Nanobody binding to a putative quinol monooxygenase from Vibrio

The target is a putative Vibrio quinol monooxygenase, possibly just one domain of it: MYAVIVNFDIVPDEFDAFLPQMKANANASLQEPQCEQFDVCWNEGENTVFLYELYHSEEAFQFHLETAHFKHFNETTHHMISGKRITCFSQVHQNTRSDNS

The starting nanobody, numbered sequentially like the target rather than by an antibody scheme, is: QVQLQESGGGSVQAGGSLRLSCVASGSFTGPYLADWYRQAPGKQRELVAGITSGGSTYYGDFVKGRFTISRDNAKNTVYLQMDSLKPEDTAVYYCAALLRTLGGISDDYWGHGTQVTVSS

Predicted starting complex, target first:
């Protein structure tokens, strides 16, 4: 597993327009066969968005960067972003609550 | 130790051109993603251009085809070719790159910036 942490700082007047675009990118990213998780986190009244992304491998993350939905996200949101910080981890102890269904 | 160094800034007349370089040094893999940002005095920082490890590019709306991002992996360098420069392009330009260090950790690295000044 390969984890990617992203922190965005968003231009204040653009936050309401940014969030739907990020949610759409997250939903499309889960359709990638090698994307295991893509969470979008924020607090109301703040102009920041946190992502937790989990891929099967580093190569799966590289594939994500070439997808049409990632390119579309960048084309529609680049003017909304005032800062971006990315950290990646190659070792993940994945601990998910089991479904009892 | 990984470092990013911008160069190629300076002063030009409106309508002129500049080529910025961002050289990555040290032991690393990548960049997986490299971006140019700019910040003018009293304004928020904004994305100018980005390029992925696969060569896909994206640009800020204000660029309008005037700038071109590219990379030379043999030289560990990302370029920003800026043509048809306007006084509004005056800013400090920063490069940022997602790199994997020798320790196997990928992280964002930032340069110190290079000044671009466009006079009318």

All structures and binding effects here are computed, not measured, and reflect how a predictive model judges each interface.

Trial 1 makes the CDR3 swap Ser106Leu, which is predicted to impair binding. Serine only grazes target Ile86 and Thr87, and with leucine the nanobody has no reliable placement. There may be too little room here for a branched side chain. The starting design remains the parent.

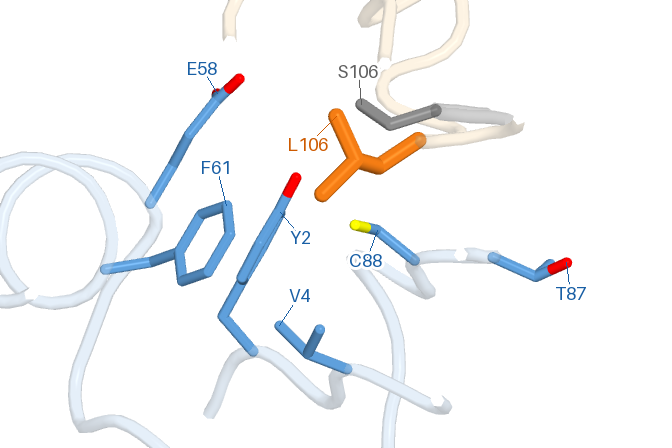
Ser106Leu overlaid on the parent's pose near target Thr87 and Cys88, with the old side chain gray, the new one orange and target residues blue. Here and below, any dashes link polar atoms that lie close in one sampled model; some don't hold up in repeat predictions, and the text doesn't count them.

Trial 2 combines Ser56Tyr + Ile105Gly + Ser106Ala, and computed binding goes up sharply. In CDR2, Ser56 hydrogen-bonds to target Glu66 and Lys71. Tyrosine instead lies against Phe70 and Lys71 and hydrogen-bonds to Glu75 and the Lys71 backbone. In CDR3, position 105 stays marginal, while Ala106 rests on target Cys88 and pairs with it backbone to backbone. The binder's Tyr32 also gains contacts with target Tyr2, Phe61 and Leu65. The credit cannot be divided among the swaps, and all three carry forward into the new parent.

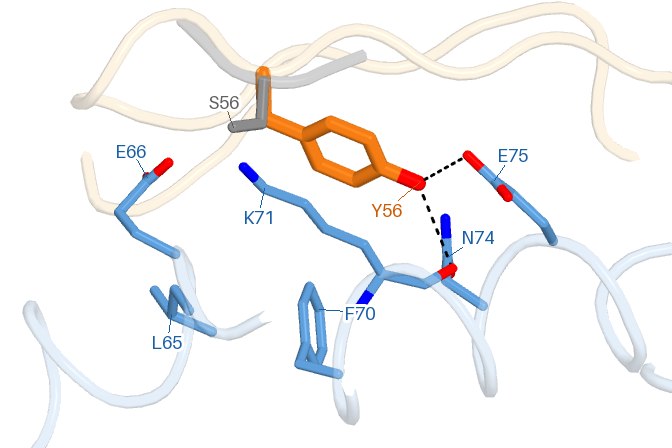
Ser56Tyr with target Glu66, Phe70, Lys71, Asn74 and Glu75.

In trial 3, Tyr32Leu in CDR1 makes the modelled interaction stronger. Tyrosine hydrogen-bonds to target Tyr2 and Glu58 and touches Glu58, Phe61, Gln62 and Leu65, whereas leucine keeps only the packing on Glu58 and Gln62. Meanwhile, binder Ser53 gains a hydrogen bond to target Gln62, and Tyr56 trades its bond to the Lys71 backbone for one to Asn74. The smaller side chain may let CDR2 settle better against the helices. This variant becomes the parent.

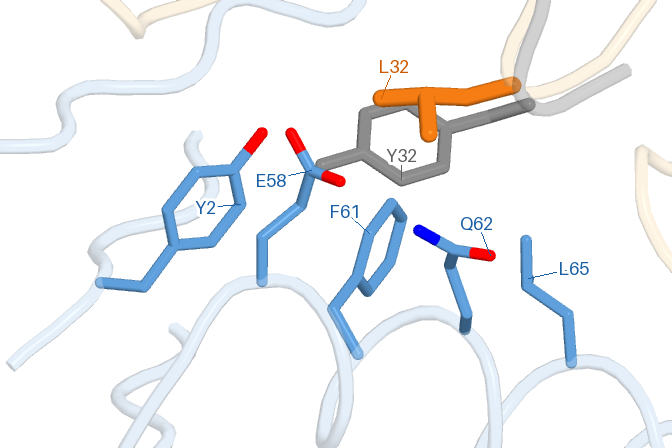
Tyr32Leu with target Tyr2, Glu58, Phe61, Gln62 and Leu65.

Trial 4 tests Asp108Leu in CDR3, and predicted affinity falls steeply. Aspartate lies along target Arg85 and Ile86, bonding to the Ile86 backbone through both its own backbone and its side chain. The leucine variant cannot be placed with confidence. Leucine's side chain offers no hydrogen bond to this strand, which may matter, though the contacts cannot confirm it. The swap is dropped.

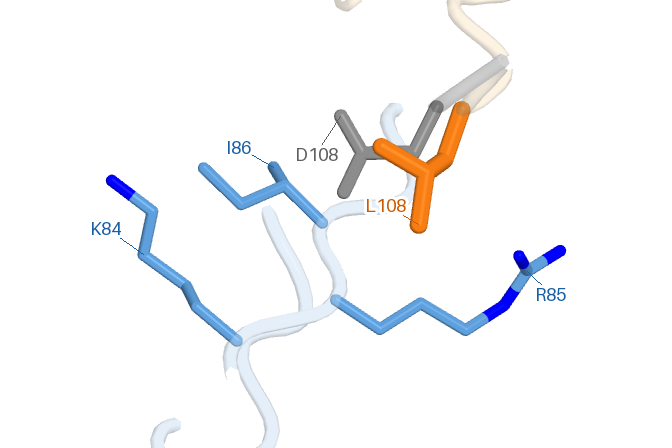
Asp108Leu overlaid on the parent's pose beside target Lys84, Arg85 and Ile86.

Trial 5, Ser53Gln + Gly104Leu + Gly105Met, leaves the modelled interaction much weaker. In the parent, Ser53 bonds to target Gln62 and the two CDR3 glycines skim the surface around Tyr2 and Ser90. No dependable pose emerges for the variant. The loop may need glycine's flexibility, but the CDR2 swap could also be responsible. The parent stands.

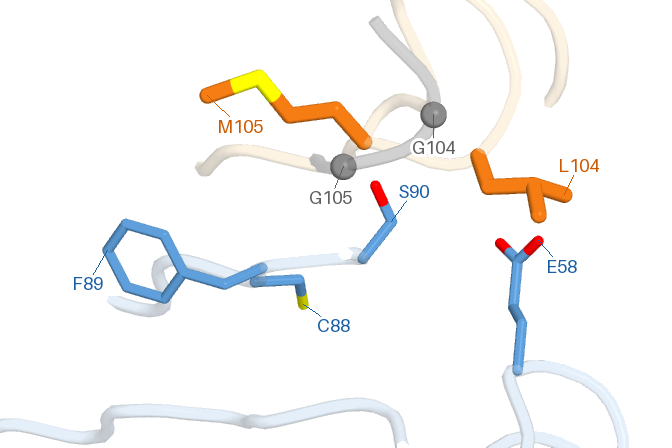
Gly104Leu and Gly105Met near target Glu58, Cys88, Phe89 and Ser90.

With Ala106Gly in trial 6, computed binding is essentially unchanged. Glycine keeps the backbone bond to target Cys88 but gives up alanine's packing, and a few contacts elsewhere lapse, including that of binder Asp61 with target His78. The backbone pairing appears to matter more than the methyl group. Ala106 stays.

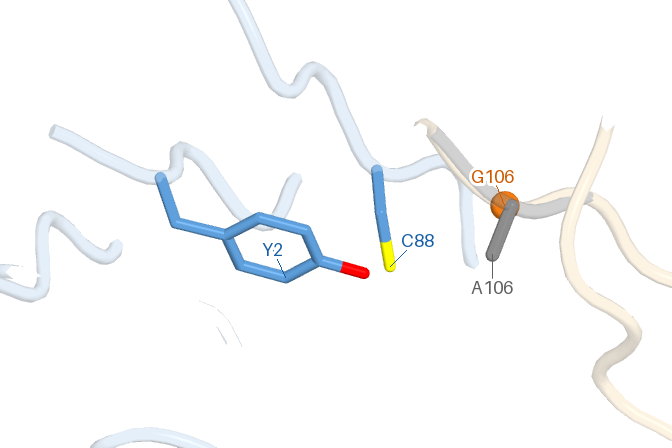
Ala106Gly with target Tyr2 and Cys88.

Trial 7 introduces Tyr59Trp in CDR2, and predicted affinity falls. Both residues bond to target His78 through their backbone, so the larger ring adds no contact. Binder Tyr56 loses its bond to target Asn74 and its packing on Glu75, suggesting an indirect disturbance of CDR2. Tyr59 is kept.

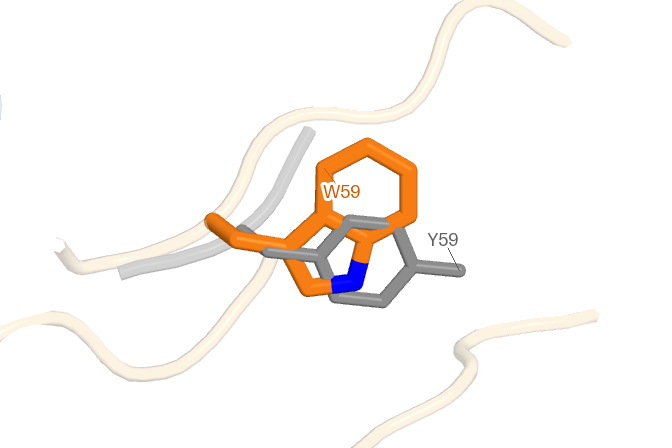
Tyr59Trp, with no target residue near enough to be drawn.

In trial 8, Leu33Ala + Tyr56Ser + Ala106Ser is predicted to impair binding severely. Position 33 in CDR1 loses its faint contact with target Leu65 and Ile86. Ser56 bonds to Glu66 and Lys71 but lacks tyrosine's packing and its reach to Asn74 and Glu75. Ser106 keeps the Cys88 contacts and adds a bond to target Tyr2. The salt bridge from binder Asp35 to target Lys84 also breaks. Shrinking positions 33 and 56 is a plausible cause, though no swap is isolated and none is kept.

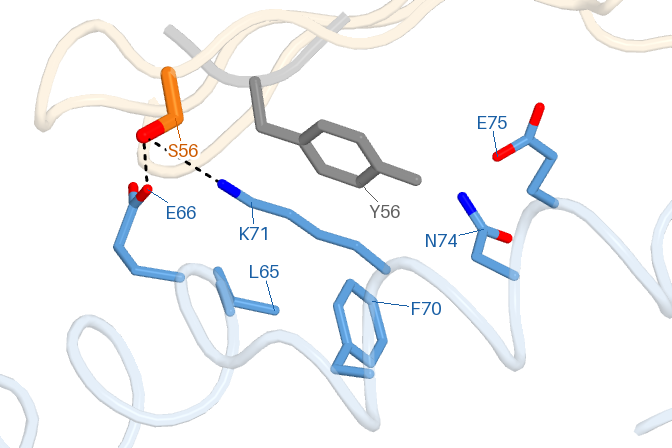
Tyr56Ser with target Glu66, Phe70, Lys71, Asn74 and Glu75.

Trial 9 makes the swap Asp108Trp, which is predicted to improve binding. Tryptophan preserves the backbone pairing with target Ile86, extends the packing across Lys84, Arg85 and Ile86, and hydrogen-bonds to the Lys84 backbone. Binder Asp61 loses its bond to target His78. A negative charge is thus dispensable at 108. Aspartate and tryptophan can both hydrogen-bond to the strand while leucine cannot, and the broad indole probably benefits from also covering the long lysine and arginine side chains. Trp108 joins the parent.

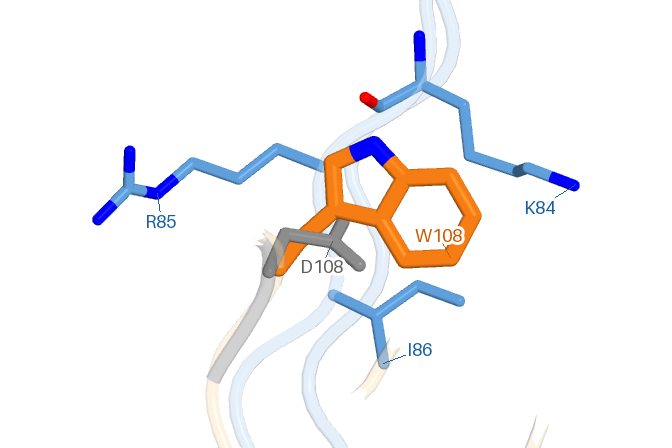
Asp108Trp with target Lys84, Arg85 and Ile86.

Trial 10, Gly55Lys in CDR2, leaves predicted affinity about level. Both residues only brush target Glu66, and lysine forms no salt bridge with it. The side chain probably faces solvent. The parent keeps glycine.

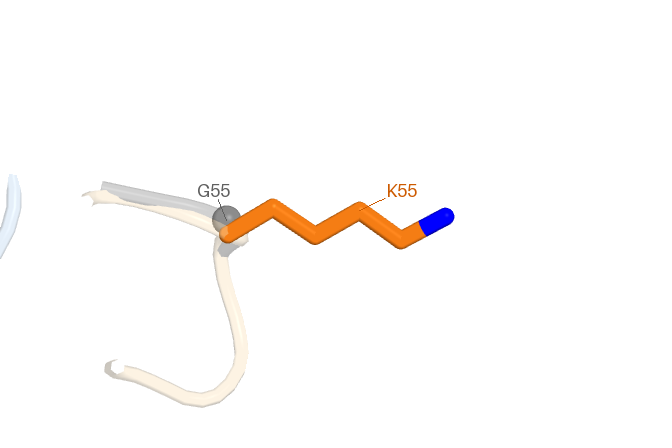
Gly55Lys, with no target residue within drawing range.

Trial 11 brings together Tyr56Ser + Gly105Leu + Trp108Asp, and computed binding goes down a long way. Ser56 holds only a bond to target Glu66, Leu105 hardly meets Thr87 and Cys88, and Asp108 keeps its hold on Ile86 but not on Lys84 or Arg85. Binder Gly103 and Ser53 lose their bonds to target Ser90 and Gln62. Undoing Trp108 probably explains some of the drop, given trial 9, and the other swaps may add to it. The parent is unchanged.

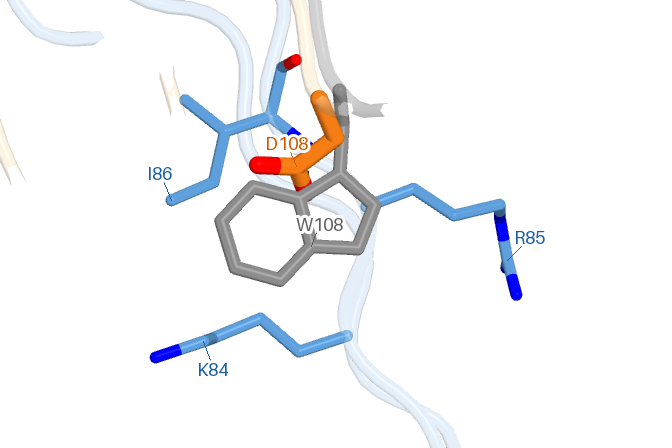
Trp108Asp with target Lys84, Arg85 and Ile86.

With Leu32Gly in trial 12, the modelled interaction gets weaker. Leucine rests against target Glu58 and Gln62, while glycine makes no lasting contact. Alongside trial 3, this suggests that the site suits a medium-sized side chain, enough to cover the helix surface without tyrosine's bulk. Leu32 stays.

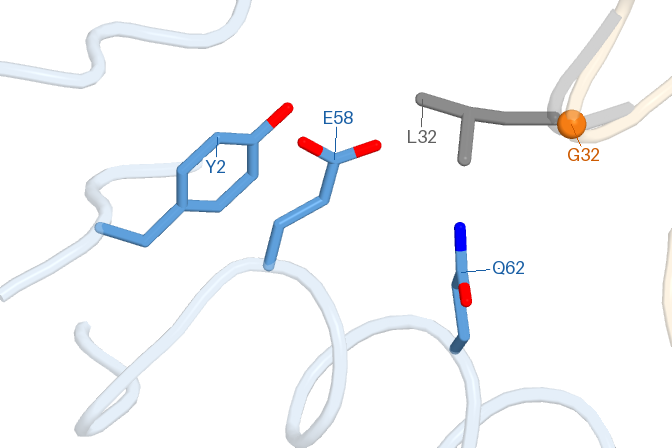
Leu32Gly with target Tyr2, Glu58 and Gln62.

Trial 13 tests Gly54Asp + Gly55Val + Gly104His, and predicted affinity falls. The backbone bond from position 54 to target Glu66 disappears, Val55 has no stable contact, and His104 only skims Tyr2, Glu58 and Ser90. Binder Tyr56 also loses its bond to target Glu75. Aspartate may be repelled by Glu66, or replacing the glycines may distort the CDR2 turn, but the effects cannot be separated. All three swaps are discarded.

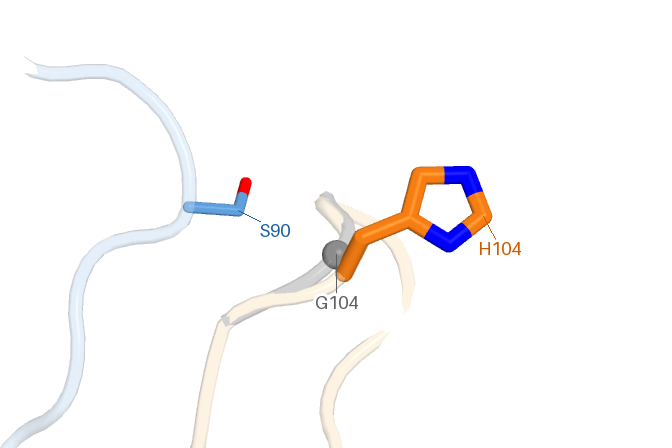
Gly104His beside target Ser90.

In trial 14, Tyr56Phe + Leu98Ile + Gly105Ser makes the modelled interaction far weaker. The nanobody shifts on the target. Without the hydroxyl that bonds to target Asn74 and Glu75, Phe56 also leaves Phe70 and Lys71 and merely grazes Glu66. In CDR3, Ile98 retains target Phe61 and Ile86 but loses Cys88, and Ser105 makes only slight contact. The bonds to target Gln62 and Ser90 go too. The hydroxyl may help anchor the ring, although either CDR3 swap could drive the shift. The parent is retained.

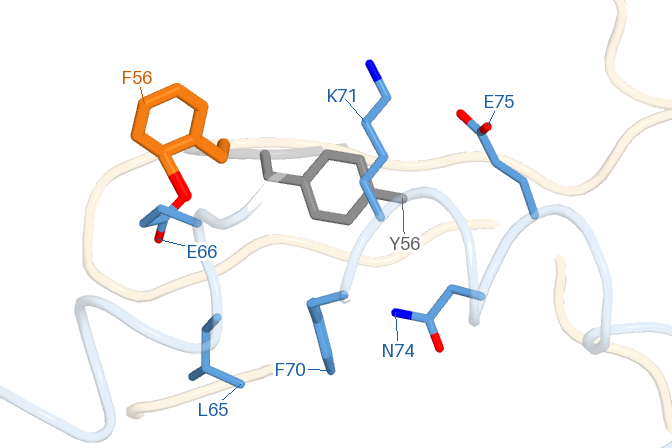
Tyr56Phe with target Glu66, Phe70, Lys71, Asn74 and Glu75.

Trial 15, Gly55Gln, has no appreciable effect on computed binding. Like glycine and lysine, glutamine scarcely reaches target Glu66, so this position seems to accept long polar side chains without using them. Gly55 remains.

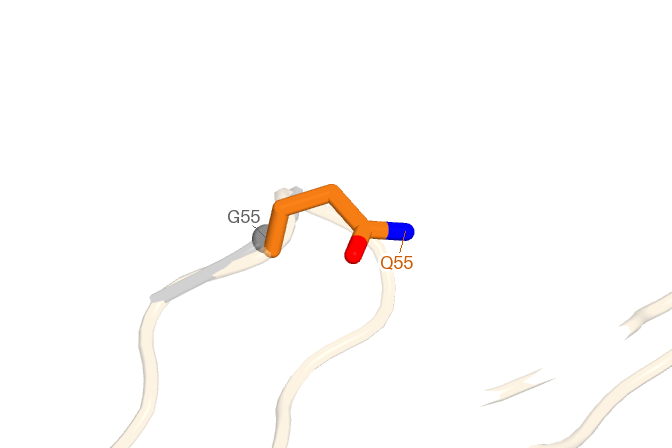
Gly55Gln, with no target residue close enough to show.

Trial 16 tries Tyr56Lys, and predicted affinity holds roughly steady. Lysine gives up target Phe70, Asn74 and Glu75, instead lying against Glu66 and Lys71 and bonding to the Glu66 backbone. Binder Leu33 now reaches target Phe70 and binder Tyr37 bonds to target Lys84, while contacts with Glu58 and Thr87 are lost. An aromatic ring is therefore not essential in the model, and a long chain with a polar tip seems able to serve through different contacts. Tyr56 stays in the parent.

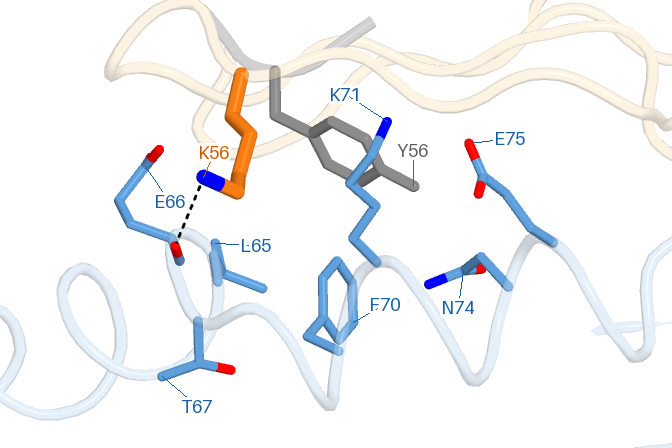
Tyr56Lys with target Glu66, Thr67, Phe70, Lys71, Asn74 and Glu75.

For Ser53Arg + Arg100Gln + Gly105Arg in trial 17, computed binding goes down. The salt bridge to target Glu58 passes from CDR3 residue 100 to Arg53, which gives up serine's bond to Gln62, and Gln100 keeps a hydrogen bond to Glu58. Arg105 only brushes target Thr87, Cys88 and Phe89. Binder Leu32 loses its packing on Glu58 and Gln62, so the relocated bridge may crowd that patch, though no single swap can be blamed. The variant is set aside.

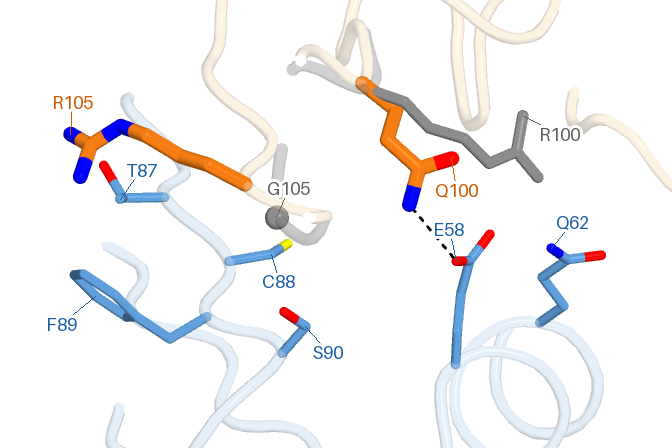
Arg100Gln and Gly105Arg near target Glu58, Gln62, Thr87, Cys88 and Ser90.

The best design overall is the parent from trial 9, carrying Tyr32Leu + Ser56Tyr + Ile105Gly + Ser106Ala + Asp108Trp. It is predicted to bind far better than the starting nanobody, with a confidently modelled interface. Its sequence is: QVQLQESGGGSVQAGGSLRLSCVASGSFTGPLLADWYRQAPGKQRELVAGITSGGYTYYGDFVKGRFTISRDNAKNTVYLQMDSLKPEDTAVYYCAALLRTLGGGADWYWGHGTQVTVSS

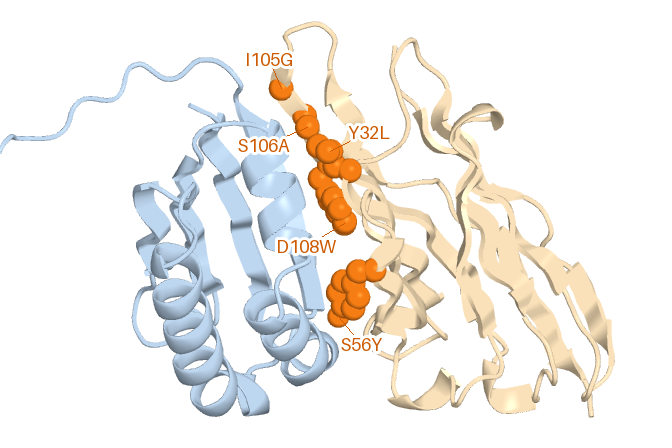
The final complex, with the target pale blue, the binder pale orange and side chains that differ from the start as orange spheres.

The predictions favor a binder that engages both the target's helices and the strand running from Lys84 to Cys88. Along the strand, CDR3 pairs its backbone with target Ile86 and Cys88 through positions 108 and 106. Tryptophan, which both packs and hydrogen-bonds, is the preferred residue at 108, and alanine or glycine suits 106. The best design supports these with binder Leu98 against target Phe61, Ile86 and Cys88, and with salt bridges from binder Asp35, Asp107 and Arg100 to target Lys84, Arg85 and Glu58, respectively.

On the helices, the predictions favor a medium hydrophobic side chain such as leucine at binder position 32, against target Glu58 and Gln62. At 56 they favor a long side chain with a polar end, either tyrosine or lysine, lying on target Lys71. The best design also keeps Ser53 and Gly54 bonded to target Gln62 and Glu66, while position 55 tolerates lysine or glutamine with no predicted gain.

The single swaps to avoid are leucine at 106 or 108, glycine at 32 and tryptophan at 59. Serine or phenylalanine at 56, and larger residues at 53, 54, 104 or 105, accompany predicted losses only in combined swaps, so the case against each is less certain.